Researcher: The binder covers a sheet edge and nearby helices on an IDEAL domain-containing protein from Eubacteriales.

The target is MNILDNAYGDTIEARLRYIGATDIKKIHGILYFIEFEIDDNLKVSYTYNINSKNKYYLQRIKPYPIPEGIFDKEYEIVSFIEKDIKKFMNAKKSNNFDLFLKITDELNTISFDIEELFLNYNIDKMDLDKLKFELDNILNLFERSKNRSPKIDILDK

The starting 94-residue minibinder is SEAEGFVRQLRAFLELLEEAARDGSAVIGELEIRIPSSFSDDEVAEILEEAARVYEEVGKHPRIGLAINVQIGDREARWLSEDELRELARRYRQ

Here is the predicted structure of the unmutated complex.
């Protein structure tokens, strides 16, 4: 149902025209939730939005959030989700999957805590330098681990 | 929480309305929110509260209008005002 064809929409448009609007931009959005249950202990879920500019917004929420993706075509979203699900189906087989999820939870907390610390406290340079040093060590560890680890090749290239 | 995704999308929609109105144009936003039955009462309330906050922010813009339609689980979709959103959220918080 078009919102502008109902009592709420008619009232809003009339009010805007009364205050002098001659042209009105109409923007429609629909917010969805999509969930895949891989097993009793693993759900992969997304929020999904389409706006009036025909841009497709997708964000994974579970098992851990990622930055929002913006796509031009619906099939790109389907392709992204399919690839994402295949990666999780493989990753859940690891004995280390629970540890991996704990690490992602800690990284997410660090991201929020850095902002909280900097924007709401008078933190000195020494503490910031220590934080940067520790983050640099983590990045180095990622690189060393990546270099030592066999690459997984279960997805279509 | 799963509500966080909806909250971010609500904020993004507000920004889209504000951007569309920057050239002085009148803007009408129409937003449908479909909340699965699997969401907890607190998650539902959080989404409804954020939707009400978006109405409040839109109210600061005389050339932006907004209508929000909410469907929770299998219930019929409803057009809700800011006050109705806050009242419904209070019920879910109980």
């Amino acid at each position: 149902m078009n919102i502008l064809d109902n009592a709420y929409g008619d009232t809003i448009e009339a009010r805007l025209r009364y205050i002098g609007a001659t042209d009105i931009k109409k923007i429609h959005g629909i917010l969805y939730f999509i969930e895949f249950e891989i097993d009793d202990n693993l759900k992969v879920s997304y929020t999904y939005n389409i706006n009036s500019k025909n841009k497709y917004y997708l964000q994974r929420i579970k098992p851990y959030p990622i930055p929002e993706g913006i796509f031009d075509k619906e099939y790109e979203i389907v392709s992204f989700i399919e690839k994402d699900i295949k990666k999780f189906m493989n990753a859940k087989k690891s004995n280390n999957f629970d540890l991996f999820l704990k690490i992602t939870d800690e990284l997410n907390t660090i991201s929020f805590d850095i902002e909280e610390l900097f924007l709401n406290y008078n933190i000195d340079k020494m503490d910031l330098d220590k934080l940067k040093f520790e983050l640099d060590n983590i990045l180095n560890l990622f690189e060393r681990s990546k270099n030592r680890s066999p690459k997984i090749d279960i997805l279509d290239k | 929480s799963e509500a966080e995704g909806f909250v971010r999308q609500l904020r993004a929609f507000l920004e889209l309305l504000e951007e569309a109105a920057r050239d002085g144009s009148a803007v009408i936003g129409e937003l449908e929110i479909r909340i699965p039955s699997s969401f907890s009462d607190d998650e539902v309330a959080e989404i409804l509260e954020e939707a009400a906050r978006v109405y409040e922010e839109v109210g600061k813009h005389p050339r932006i209008g907004l209508a929000i339609n909410v469907q929770i689980g299998d219930r019929e979709a409803r057009w809700l005002s800011e006050d109705e959103l806050r009242e419904l959220a209070r019920r879910y918080r109980q």

Modeller: Its first strand pairs with the target's Lys25 to Leu31, while its first helix lies across the sheet. All structures and outcomes here are computed predictions, not measurements.

Researcher: How does binding shift with the binder mutations Gly29Leu and Phe39Trp?

Modeller: Predicted binding hardly shifts, so the parent sequence stays. Leu29 packs against target Ile27, but binder Phe13 loses that contact, perhaps cancelling the gain. Trp39 meets target Phe33, as phenylalanine did.

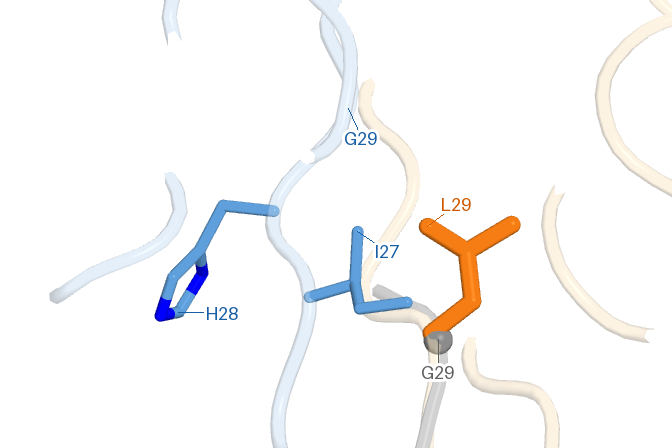
Gly29Leu near target Ile27, His28 and Gly29, with the old side chain gray, the new orange and target residues blue. Here and below, any dashes link polar atoms that lie close in one sampled model; the text counts only contacts that most of the models share.

Researcher: Should Glu32Leu with Arg34Pro be avoided?

Modeller: No, predicted binding rises greatly, and this becomes the parent sequence. Leu32 keeps the backbone hydrogen bonds to target Gly29 and Leu31. Pro34 trades a backbone bond to target Leu31 and contact with Tyr32 for packing on Ile30. Both new side chains are nonpolar, which may suit that isoleucine, and binder Gln9 gains contacts with target Thr47 and Tyr48.

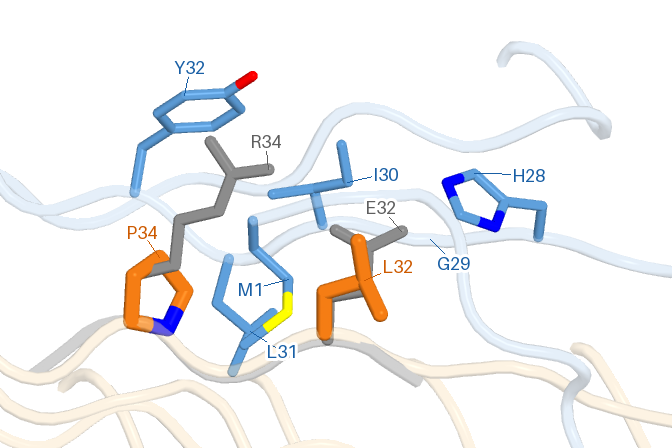
Glu32Leu and Arg34Pro beside target His28 through Tyr32.

Researcher: Do Glu2Leu and Leu32Asp strengthen, weaken or preserve binding?

Modeller: They preserve it, by this estimate, and are not kept. Leu2 loses a salt bridge to target Lys62 but escapes the like charge of Glu35. Asp32 retains the backbone pairing and hydrogen-bonds to target His28, so leucine seems dispensable there.

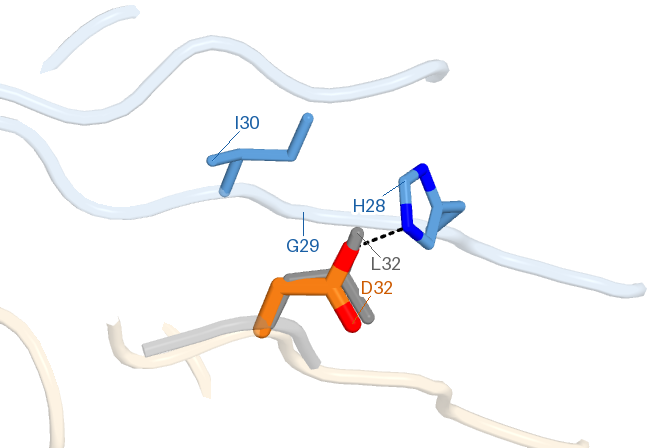
Leu32Asp with target His28, Gly29 and Ile30.

Researcher: Is the Ala21Leu, Arg63Phe mutant a downgrade?

Modeller: No, a predicted upgrade, and both mutations carry forward. Arg63 only grazed the target, whereas Phe63 settles against its Ile19 and Ala21, plausibly a better match for nonpolar surface. Leu21 makes no lasting contact, though it could contribute indirectly.

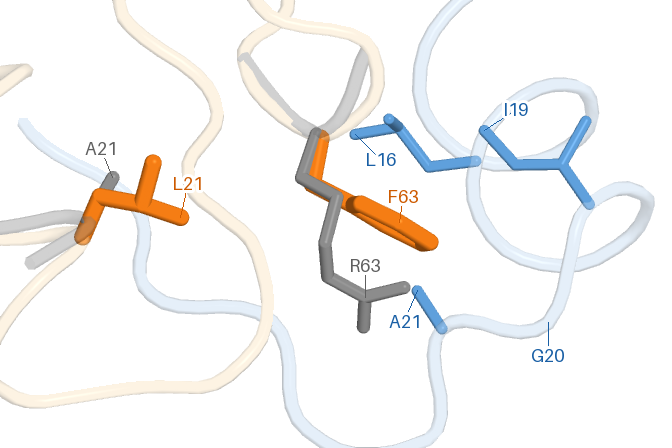
Arg63Phe and Ala21Leu, shown with target Leu16, Ile19 and Ala21.

Researcher: Which way does affinity move with Glu15Pro and Ala26Leu?

Modeller: Sharply downward in the prediction, so both are dropped. Position 15 scarcely met the target, but proline probably disrupts the binder's helix. Leu26 contacts target Leu16 instead of Ile24, and binder Phe63 loses target Ile19, suggesting crowding.

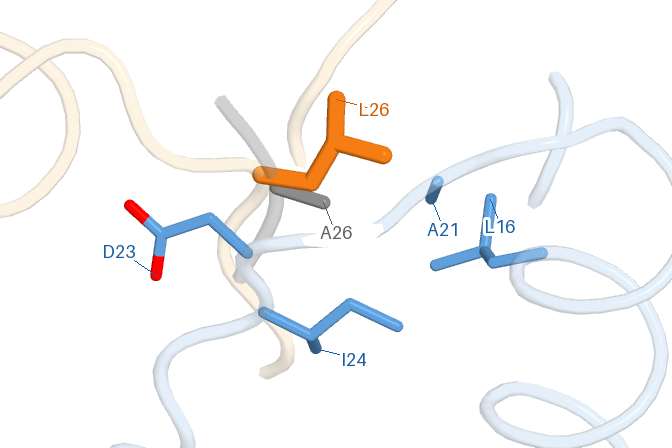
Ala26Leu among target Leu16, Ala21, Asp23 and Ile24.

Researcher: Does the Glu2Met, Leu80Ile mutant gain or lose affinity?

Modeller: Neither; computed affinity is conserved and the parent sequence stands. Met2 still touches target Phe33 but gives up the bonds to Ser45 and Lys62, along with the likely repulsion from Glu35. Ile80 just brushes target Tyr8.

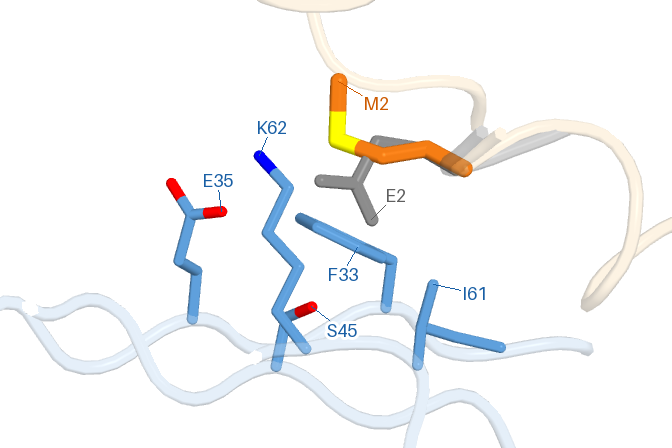
Glu2Met near target Phe33, Glu35, Ser45 and Lys62.

Researcher: How does binding shift with Leu32Lys and Pro34Thr?

Modeller: Far downward, as modelled, and the pair is rejected. Both original residues rested on target Ile30. The mutant has no reliable predicted placement, so contacts cannot explain the drop or separate the mutations.

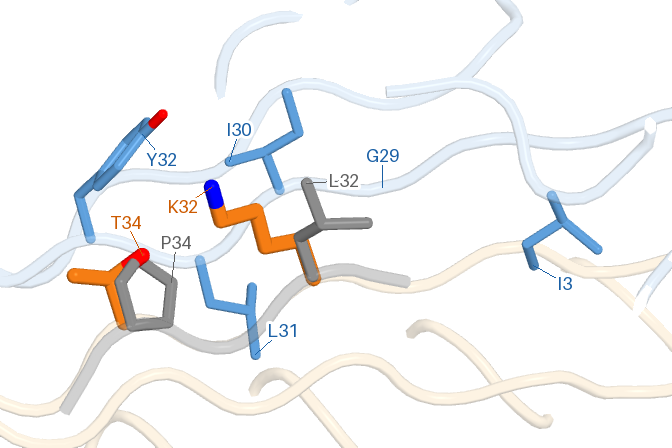
Leu32Lys and Pro34Thr with target Gly29 through Tyr32.

Researcher: Should Glu30Leu with Ile33Trp be avoided?

Modeller: Not necessarily; it is predicted to be neutral, and is not adopted. Leu30 loses a hydrogen bond to target Leu4's backbone and contact with Ile3, but keeps the strand pairing. Trp33 packs on target Leu31, as isoleucine did.

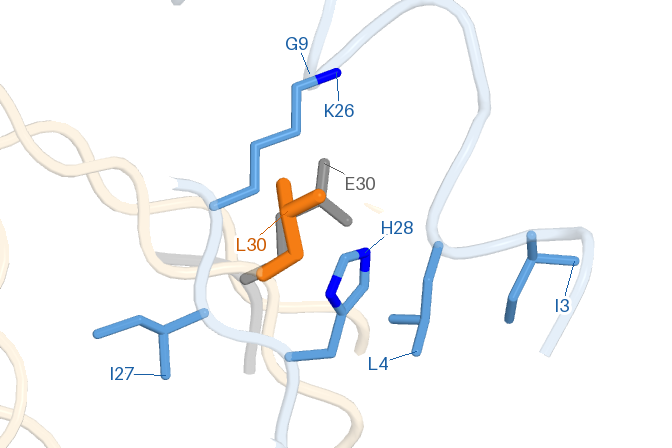
Glu30Leu near target Ile3, Leu4, Ile27 and His28.

Researcher: What is your estimate for Ser25Tyr with Ala26Trp?

Modeller: They weaken binding, by this estimate, and are discarded. Tyr25 loses serine's hydrogen bond to target Asp23's backbone. Trp26 newly reaches target Leu16, Ile19 and Ala21, but binder Phe63 loses target Ile19 and binder Val27 loses target Ile27. The Leu26 mutant did the same, so bulk here may displace neighbours.

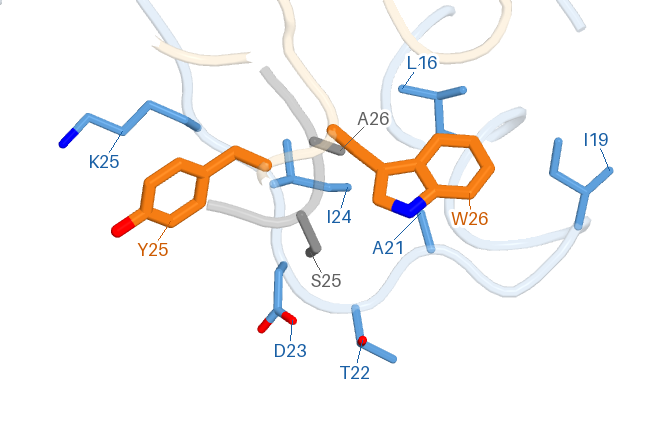
Ala26Trp and Ser25Tyr with target Leu16, Ile19, Ala21, Asp23 and Lys25.

Researcher: Is Arg8Tyr with Glu15Leu a downgrade?

Modeller: No, a lateral move in the prediction, leaving the parent sequence unchanged. Tyr8 replaces a salt bridge to target Glu68 with a hydrogen bond and adds packing on Tyr57, apparently an even trade. Leu15 makes no steady contact.

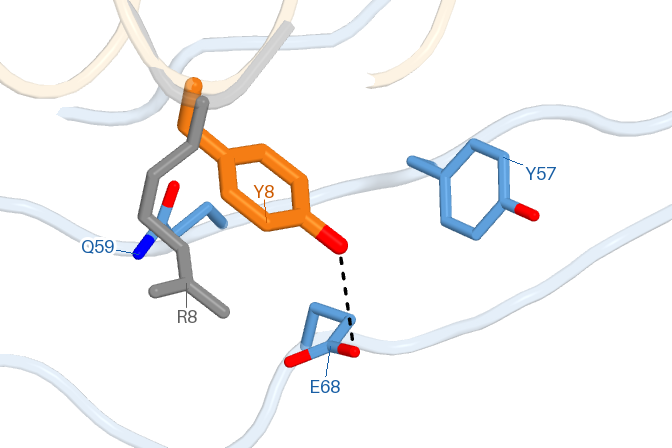
Arg8Tyr beside target Tyr57, Gln59 and Glu68.

Researcher: Which way does affinity move with Phe13Ser and Leu16Val?

Modeller: Steeply downward, as computed, so neither stays. Phe13 covered target Ile27 and His28; serine instead hydrogen-bonds to target Asn49, which binder Gln9 releases. Val16 moves from target Asn51 and Lys55 to Ile27 and Lys53. Shrinking both side chains probably leaves the helix poorly packed.

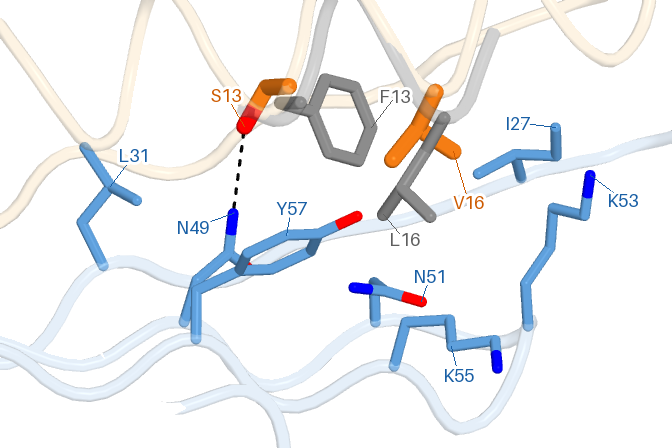
Leu16Val and Phe13Ser with target Ile27, Asn49, Asn51, Lys53 and Lys55.

Researcher: Does Ser1Asp with Val27Ala gain or lose affinity?

Modeller: Neither, in the model, and the parent sequence holds. Either residue at position 1 only skims target Ile61. Ala27 gives up valine's packing on target Ile27, suggesting that contact is expendable.

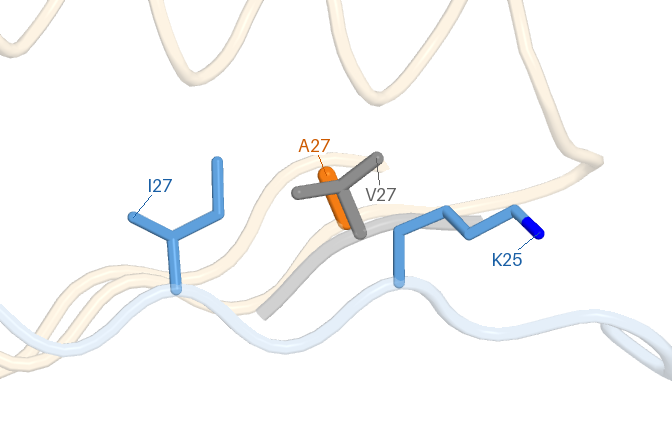
Val27Ala near target Lys25 and Ile27.

Researcher: How does binding shift with Leu16Tyr and Ala20Gly?

Modeller: Predicted binding shifts downward, and both are set aside. Tyr16 hydrogen-bonds to target Asn51 but leaves Lys55, which also loses its salt bridge with binder Glu19. Gly20 exchanges packing on target Ile27 for a backbone bond to Lys25, and glycine may loosen the helix.

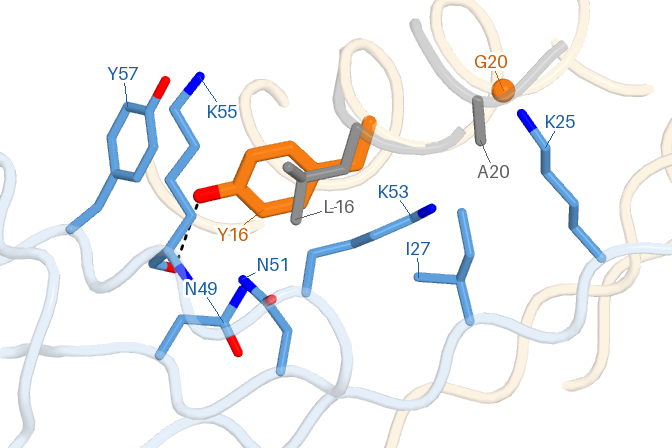
Leu16Tyr and Ala20Gly with target Lys25, Ile27, Asn51 and Lys55.

Researcher: Should Ala12Tyr with Glu30Ile be avoided?

Modeller: No, it boosts predicted binding and becomes the parent sequence. Ala12 touched only target Tyr57; tyrosine also reaches target Asn49, Lys55 and Ile70 and hydrogen-bonds to Lys55's backbone. Ile30 keeps the strand pairing but loses target Ile3 and Leu4. Filling space with the ring is a plausible explanation, though neither mutation appears alone.

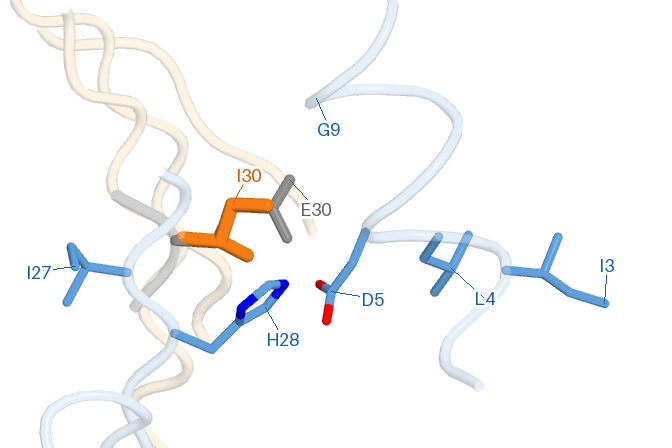
Glu30Ile near target Ile3, Leu4, Ile27 and His28.

Researcher: Do Gln9Ser and Ser25Phe strengthen, weaken or preserve binding?

Modeller: They weaken it greatly, by this estimate, and are not kept. Gln9 hydrogen-bonded to target Asn49, Gln59 and the backbones of Thr47 and Tyr57. Serine, probably too short, keeps only the Gln59 bond, and binder Tyr12 loses target Lys55. Phe25 adds packing on target Asp23 but may share responsibility.

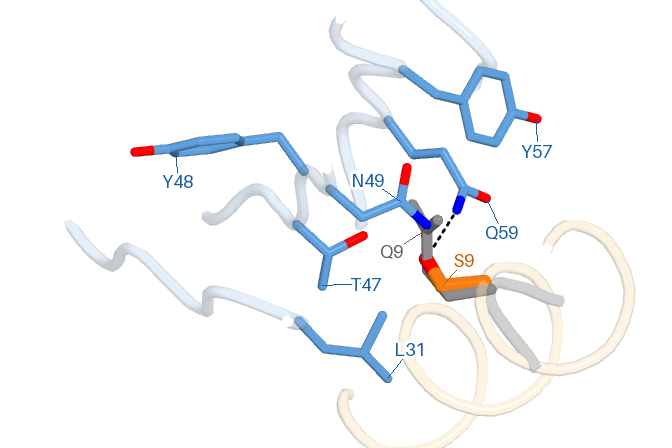
Gln9Ser among target Thr47, Asn49, Tyr57 and Gln59.

Researcher: Which design is best overall?

Modeller: The one combining Ala12Tyr, Ala21Leu, Glu30Ile, Glu32Leu, Arg34Pro and Arg63Phe, confidently modelled and predicted to bind far better than the start.

Its sequence is SEAEGFVRQLRYFLELLEEALRDGSAVIGILLIPIPSSFSDDEVAEILEEAARVYEEVGKHPFIGLAINVQIGDREARWLSEDELRELARRYRQ

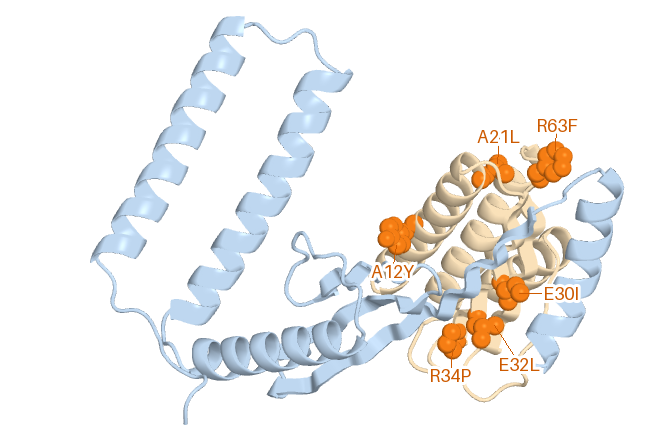
The whole final complex, with the target pale blue, the binder pale orange and side chains changed from the start as orange spheres.

Researcher: What does this target want from a binder?

Modeller: The predictions favor a strand whose positions 26, 28, 30 and 32 pair through their backbones with the target's edge, Asp23 to Leu31. They favor small Ala26, Leu32 and Pro34 against target Ile30, and Phe63 on target Ile19 and Ala21. On the binder's helix, they favor a long hydrogen-bonding Gln9, aromatic Tyr12 and Phe13, and nonpolar Leu16. Binder positions 2, 8, 27 and 30 look tolerant.

Because mutations come in pairs, individual roles remain inferences. With that caveat, the predictions argue against bulk at 25 and 26, serine at 9 or 13, valine or tyrosine at 16, proline or glycine within the helix, and Lys32 combined with Thr34.